# Minibinder design against a Pseudomonadota acyltransferase

Target acyltransferase: MVIAGNGLLQIGDGTTINEGCRISAFHDVRIGAGCLFAPGVSVLDIDHRFDARDVPIKDQGYRTAPVVIGDEVWLGANAVVVRGVRIGRGAIVGANSVVTRDVPDYAIVGGVPARLLRMRPE

Starting binder: MILVIIDVKFRRKLPDGKGTPPSSLLIEVAFPPDTSKEEIEQFIEDVYEFLLKNGADITLEELKKYVRIH

The predicted pose of the binder on its target:
């Protein structure tokens, strides 16, 4: 178990994180137990604000929102999980996918942005 | 904020004592500005323990060389 602050970053036991992965915890990132991160996965709970057209994006500051990844999730190679996303227990994220919305338990999603492909068999 | 960046390179040890090709992991955490040095050190030790459980062939002193604090 990795814990930063009062739960700012948590990584559950038995989770495997392969080479080239990045985890950015500016608000709250929680990763469950027994997950598999294929190479090159990014988990980011922060992005730039961009609401004002008359201000350069780099000068508008940031938004954060928590990321929650359940137990036994498989994130395929080079998948990206953006701020505010909850990925349910046992979900699978296809390689090169960008997850911008919540993923139900046991769902298989893929694409940019990721969409439901099917459910894992019961 | 206190930004702690761990951008570590390591090898895994196979059962026969041989190593794997290099692996890497980047973790960055934005701690509140009043976070104690002890809390940050505990985080580094937790990352170390996680790496060991993932088979990393690394010491805590080696891991500390990859830590940047801003």
């Amino acid at each position: 178990m990795v814990i930063a602050g009062n739960g700012l970053l948590q990584i559950g036991d038995g989770t495997t994180i392969n080479e080239g992965c990045r985890i950015s915890a500016f608000h709250d990132v929680r990763i469950g137990a027994g997950c598999l991160f294929a190479p090159g996965v990014s988990v980011l709970d922060i992005d730039h604000r961009f609401d004002a057209r008359d201000v350069p994006i780099k000068d508008q500051g940031y938004r954060t929102a928590p990321v929650v990844i359940g137990d036994e999730v498989w994130l395929g190679a080079n998948a990206v999980v953006v701020r505010g996303v909850r990925i349910g227990r046992g979900a699978i994220v296809g390689a090169n996918s960008v997850v911008t919305r919540d993923v139900p338990d046991y769902a298989i999603v893929g694409g940019v942005p990721a969409r439901l492909l099917r459910m894992r068999p019961e | 904020m206190i930004l702690v960046i761990i951008d570590v390179k390591f090898r895994r040890k196979l059962p026969d004592g041989k190593g794997t090709p290099p692996s890497s992991l980047l973790i960055e955490v934005a701690f509140p500005p009043d976070t104690s040095k002890e809390e940050i050190e505990q985080f580094i030790e937790d990352v170390y323990e996680f790496l060991l459980k993932n088979g990393a062939d690394i010491t805590l002193e080696e891991l500390k060389k990859y830590v940047r604090i801003h």

All structures and outcomes here were computed, not measured, with each mutation judged by comparing predicted interfaces.

## The second strand and the helices

The first trial was Ala30Thr, in the binder's second strand, where alanine paired its backbone with target Ala25 and packed against target Phe26. The variant ranked lower than the starting design. Threonine kept both contacts and added a hydrogen bond to the Phe26 backbone, but binder Met1 lost its packing on that residue. The branched side chain may have crowded its neighbours.

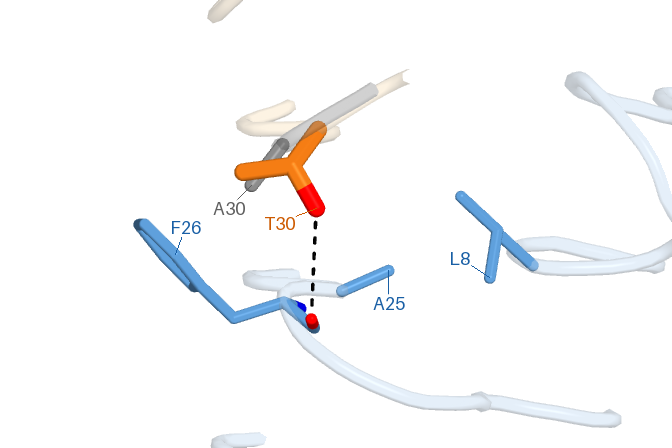
Ala30Thr beside target Leu8, Ala25 and Phe26, with the old side chain in gray, the new one in orange and target residues in blue. These views use one predicted model apiece and draw its polar contacts as dashes; the text counts only contacts that most of the models share.

Asp46Glu lengthened a residue in the first helix that only grazed target Met1, Val2 and Ile3. Predicted binding was essentially unchanged. Glutamate packed on target Ile3 and Ala4 and hydrogen-bonded to the Ala4 backbone, while binder Glu28 lost its packing on target Phe26. The gain and loss may have cancelled, and the starting sequence remained the working design.

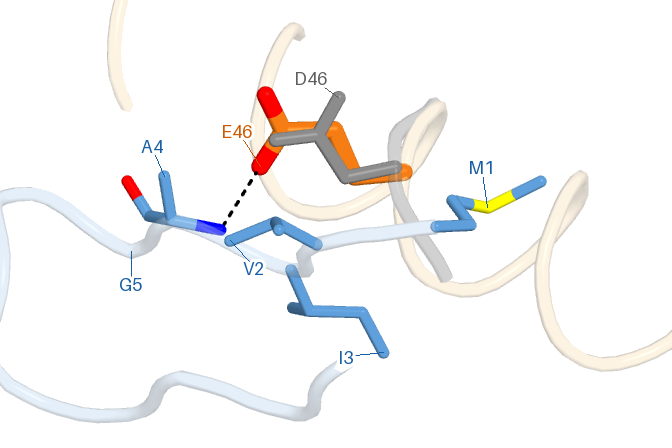
Asp46Glu with target residues Met1 through Gly5.

Lys64Arg altered a position in the second helix that had no persistent contact with the target. The ranking hardly moved, and the mutation was dropped. Arginine made no lasting contact either, and it preserved the positive charge.

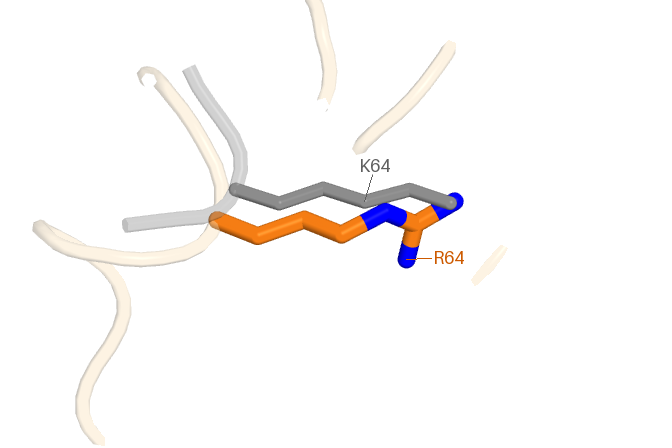
Lys64Arg, with no target residue near enough to be drawn.

Ala30His placed a ring where alanine met target Ala25 and Phe26. This was predicted to impair binding severely. Histidine retained the backbone pairing and touched Phe26 itself, but binder Met1, Leu3 and Glu28 all lost their packing on that residue. Its bulk probably kept the surrounding side chains from closing around the target's ring.

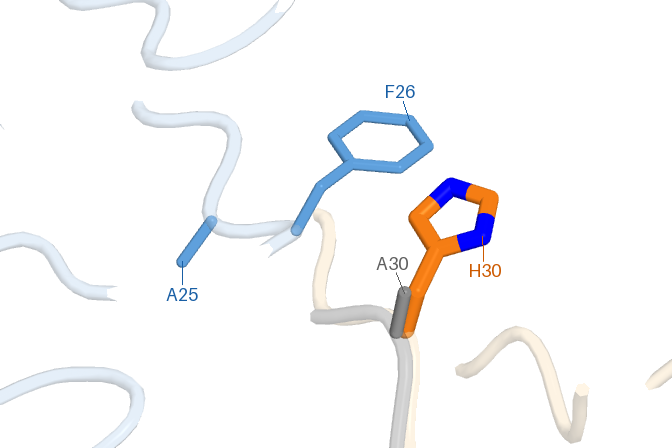
Ala30His next to target Ala25 and Phe26.

## Strand positions at the margin of the interface

Phe10Tyr added a hydroxyl to a first-strand residue with no steady hold on the target. The variant was predicted to bind more tightly and became the working design. Tyrosine only brushed target Ile17, while elsewhere binder Glu39 gained a hydrogen bond to the backbone of target Gly5. A small shift in the pose could have been responsible, since the new direct contact was so light.

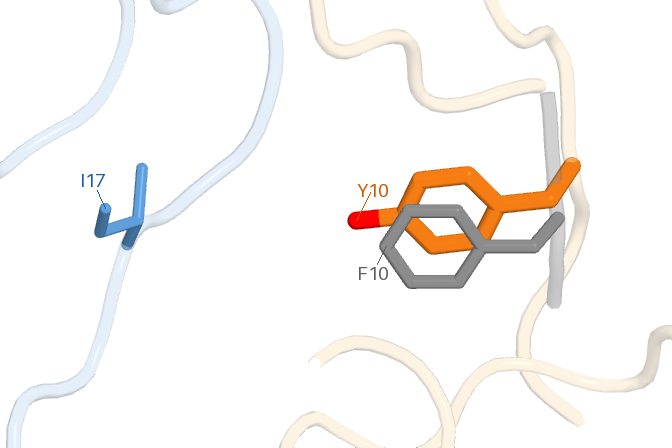
Phe10Tyr near target Ile17.

Pro21Val replaced a second-strand proline that also lacked any lasting target contact. It ranked higher and was carried forward alongside Tyr10. Valine did not engage the target, and the bond from binder Glu39 to target Gly5 disappeared, so the contacts did not explain the gain. One possibility is that valine, which suits strands and has the backbone NH that proline lacks, steadied the binder's fold.

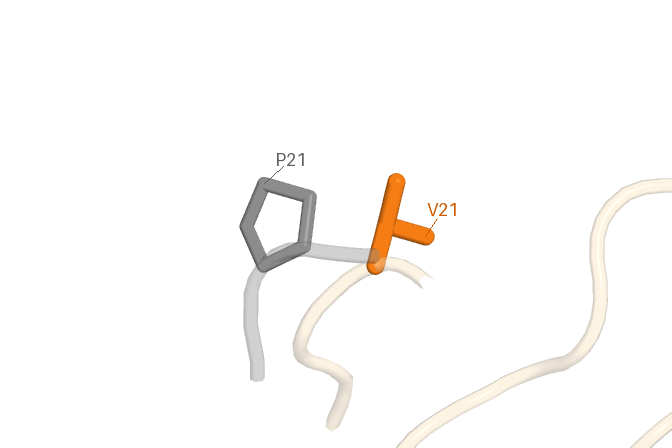
Pro21Val, with the earlier binder superimposed on the new pose and no target residue close enough to show.

## Facing the target's N-terminal segment

Val29Asp introduced a charge in the second strand, where valine packed against target Leu8 and Leu9. Predicted binding was sharply diminished. The variant could not be placed on the target with confidence, so its contacts were unknown. A carboxylate pressed against leucines would give up water without finding a polar partner, which plausibly explained the loss.

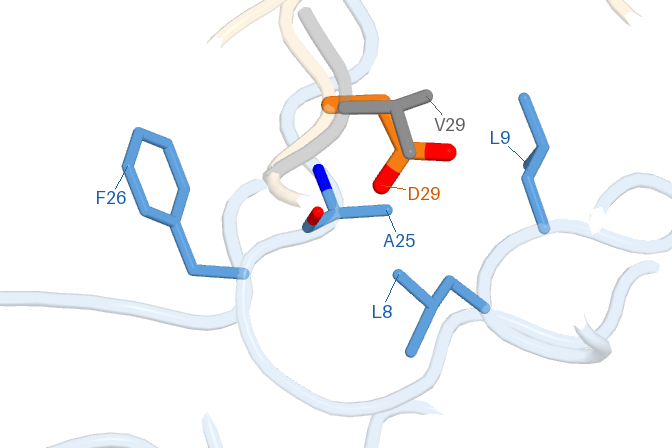
Val29Asp overlaid on the earlier design's pose, with target Leu8, Leu9, Ala25 and Phe26.

Phe43Tyr added a hydroxyl to a first-helix ring that rested on target Ile3. It ranked far below the working design. Again, no reliable pose emerged. The hydroxyl may have lacked room or a hydrogen-bonding partner in these nonpolar surroundings, in contrast to the same substitution at binder position 10.

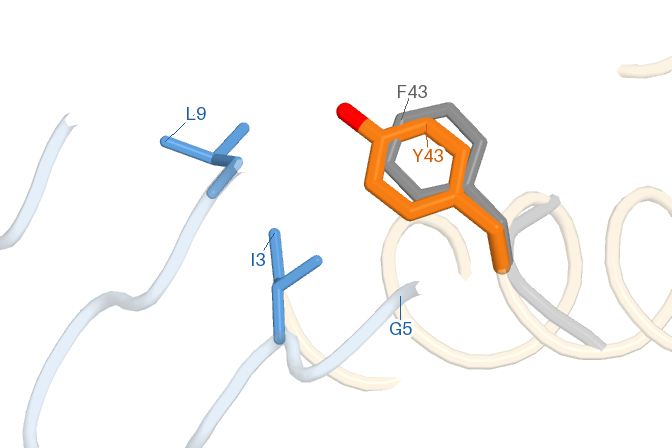
Phe43Tyr superimposed on the earlier design's pose, with target Ile3, Gly5 and Leu9.

Asp46Asn removed the charge from the helix residue that, in the working design, packed on target Ile3. The mutation was predicted to boost binding and was kept. Asparagine held that packing and hydrogen-bonded to the backbone of target Val2 and Ile3. Binder Glu28 regained its packing on target Phe26, and binder Val29 traded target Leu9 for Ala4. An amide can donate hydrogen bonds to backbone carbonyls, which the carboxylates of aspartate and glutamate cannot, and this likely suited the site.

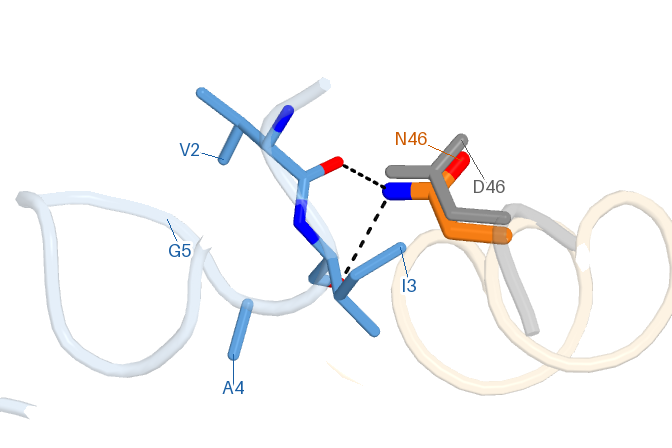
Asp46Asn alongside target Val2, Ile3, Ala4 and Gly5.

## Along the paired strand and its flanks

Pro32Gln changed a loop residue just beyond the second strand that lightly touched target Leu8. It ranked level with the working design and was not adopted. Glutamine formed no stable contact, suggesting that the proline's touch had contributed little.

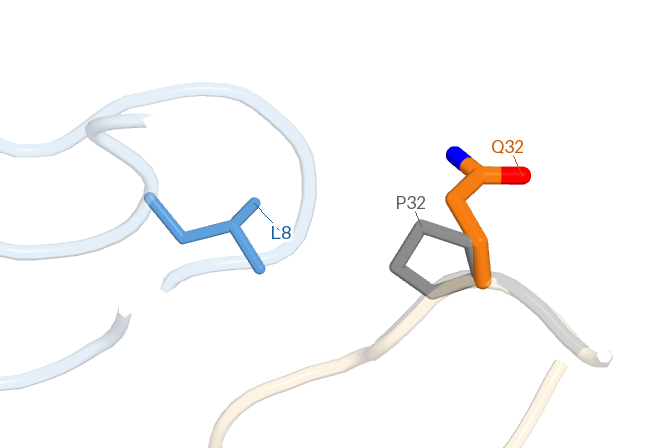
Pro32Gln near target Leu8.

Ala30Ile put a larger hydrophobic group in place of the alanine that lay against target Ala25 and Phe26. The model predicted weaker binding. Isoleucine preserved alanine's contacts, but binder Met1 and Glu28 no longer packed on target Phe26. Polar, aromatic and aliphatic replacements had now all cost Met1 that contact, pointing to size as the likely problem.

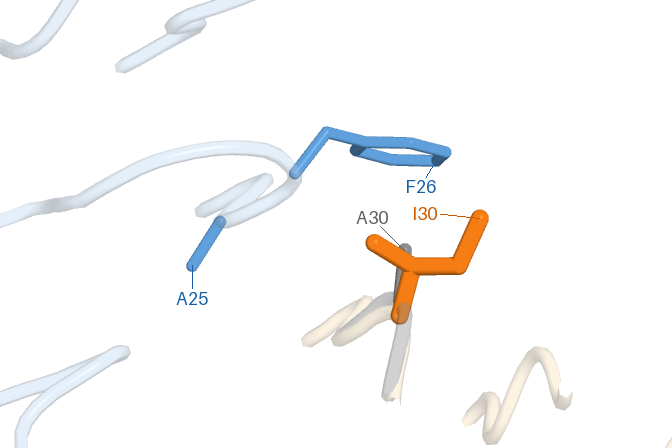
Ala30Ile against target Ala25 and Phe26.

Leu26Ile reshaped a binder residue whose backbone paired with target Cys21 and Ile23 and whose side chain lay on target Arg22. No clear change in binding was predicted, and leucine stayed. Isoleucine reproduced all these contacts, as might be expected where the hydrogen bonds came from the main chain and the side chains were similar in size.

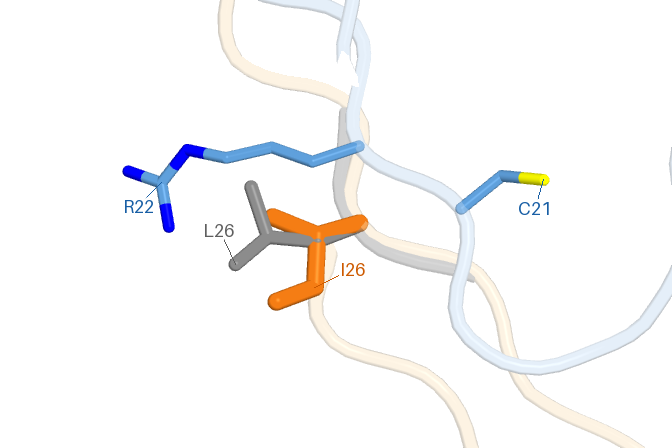
Leu26Ile with target Cys21 and Arg22.

Phe31Ile removed a second-strand ring that packed on target Ala4 and Leu8. This variant ranked lower. Isoleucine left Ala4 and only skimmed Leu8, probably because it lacked the ring's reach. New contacts appeared elsewhere, from binder Arg12 to target Asn18, binder Val29 to target Leu9 and binder Phe50 to target Met1, but apparently did not compensate.

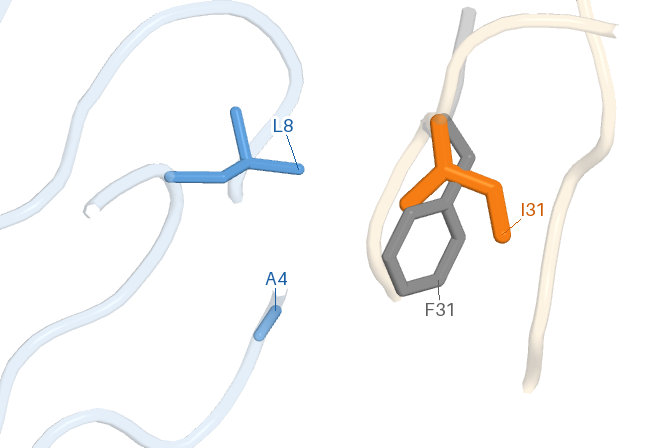
Phe31Ile beside target Ala4 and Leu8.

Glu39Ser shortened a first-helix residue that by then made only glancing contact with target Gly5 and Asn6. Predicted binding held steady, and the working design was left alone. Serine had no regular contact with the target, which suggested that the glutamate was dispensable in this pose.

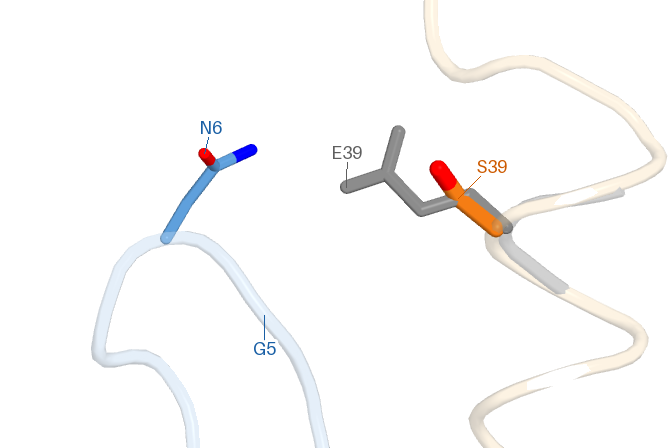
Glu39Ser near target Gly5 and Asn6.

Glu28Trp replaced a second-strand residue with many partners on the target: a salt bridge to Arg22, a hydrogen bond to Ser24, packing on Ser24 and Phe26, and backbone pairing with Ile23 and Ala25. The mutation was predicted to impair binding. Tryptophan kept only the backbone pairing and the Phe26 packing. Extra aromatic surface seemed a poor exchange for a carboxylate that matched the target's arginine and serine.

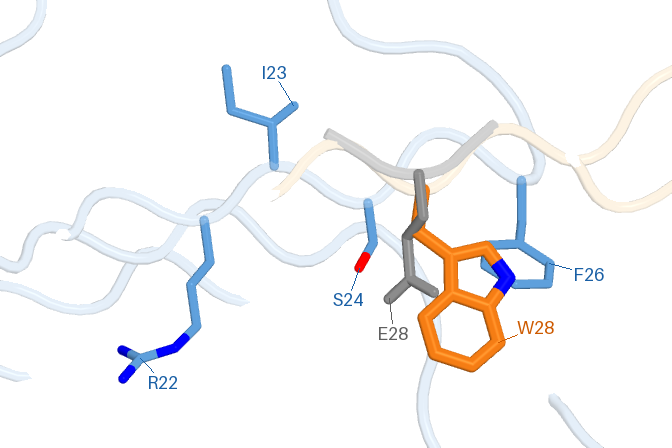
Glu28Trp with target Arg22, Ile23, Ser24 and Phe26.

## The helix against the target's backbone

Asn46Leu substituted a similarly sized hydrocarbon for the amide that bonded to the backbone of target Val2 and Ile3 and packed on Ile3. The variant was predicted to bind more weakly. Leucine retained the packing but could not form the hydrogen bonds, and binder Glu28 slipped off target Phe26. Although binder Arg12 gained a bond to target Asn18 and binder Phe50 reached target Ile3, the result supported the inference that the amide's polar contacts mattered.

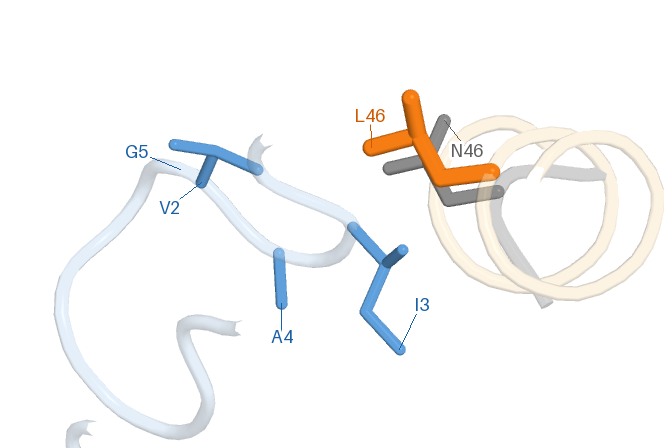
Asn46Leu alongside target Val2, Ile3, Ala4 and Gly5.

## The overall design and the target's preferences

The best design carried Phe10Tyr/Pro21Val/Asp46Asn. It ranked far higher than the starting binder, and its interface was predicted with confidence.

Final binder: MILVIIDVKYRRKLPDGKGTVPSSLLIEVAFPPDTSKEEIEQFIENVYEFLLKNGADITLEELKKYVRIH

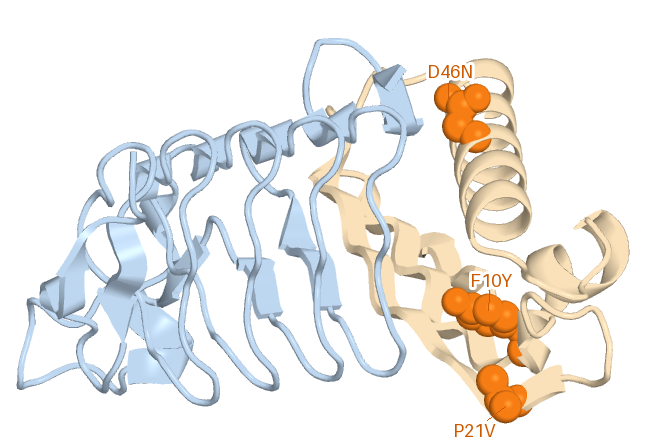
The whole final complex, with the target in pale blue, the binder in pale orange and the side chains that differ from the start as orange spheres.

The predictions favored a binder that laid a strand along target Gly20 to Ala25, paired through the backbones of binder Ser24, Leu26, Glu28 and Ala30. Along that strand, position 26 accepted leucine or isoleucine, while position 28 did better with glutamate facing target Arg22 and Ser24 than with tryptophan. Position 30 favored alanine over every larger residue tried, apparently leaving room for binder Met1, Leu3 and Glu28 around target Phe26.

Against target Ile3, Ala4 and Leu8, the predictions favored nonpolar side chains: valine at binder position 29 and phenylalanine at 31 and 43. The neighbouring target backbone at Val2 and Ile3 was best served by a neutral amide at position 46. Binder Phe50 on target Ile11 and Ile17, Asn54 on the backbone of target Thr15 and Ile17, Leu25 on target Cys21, and a salt bridge from Arg12 to target Glu19 completed the modelled interface, though none of these was varied.

Away from the main contacts, Tyr10 and Val21 were favored for reasons that remained uncertain, while the mutations at 32, 39 and 64 made little difference. The predictions argued against shrinking the ring at 31 or exchanging the polar groups at 28 and 46 for hydrophobic ones, and most strongly against a charge at 29, a hydroxyl on the ring at 43 or a residue as bulky as histidine at 30.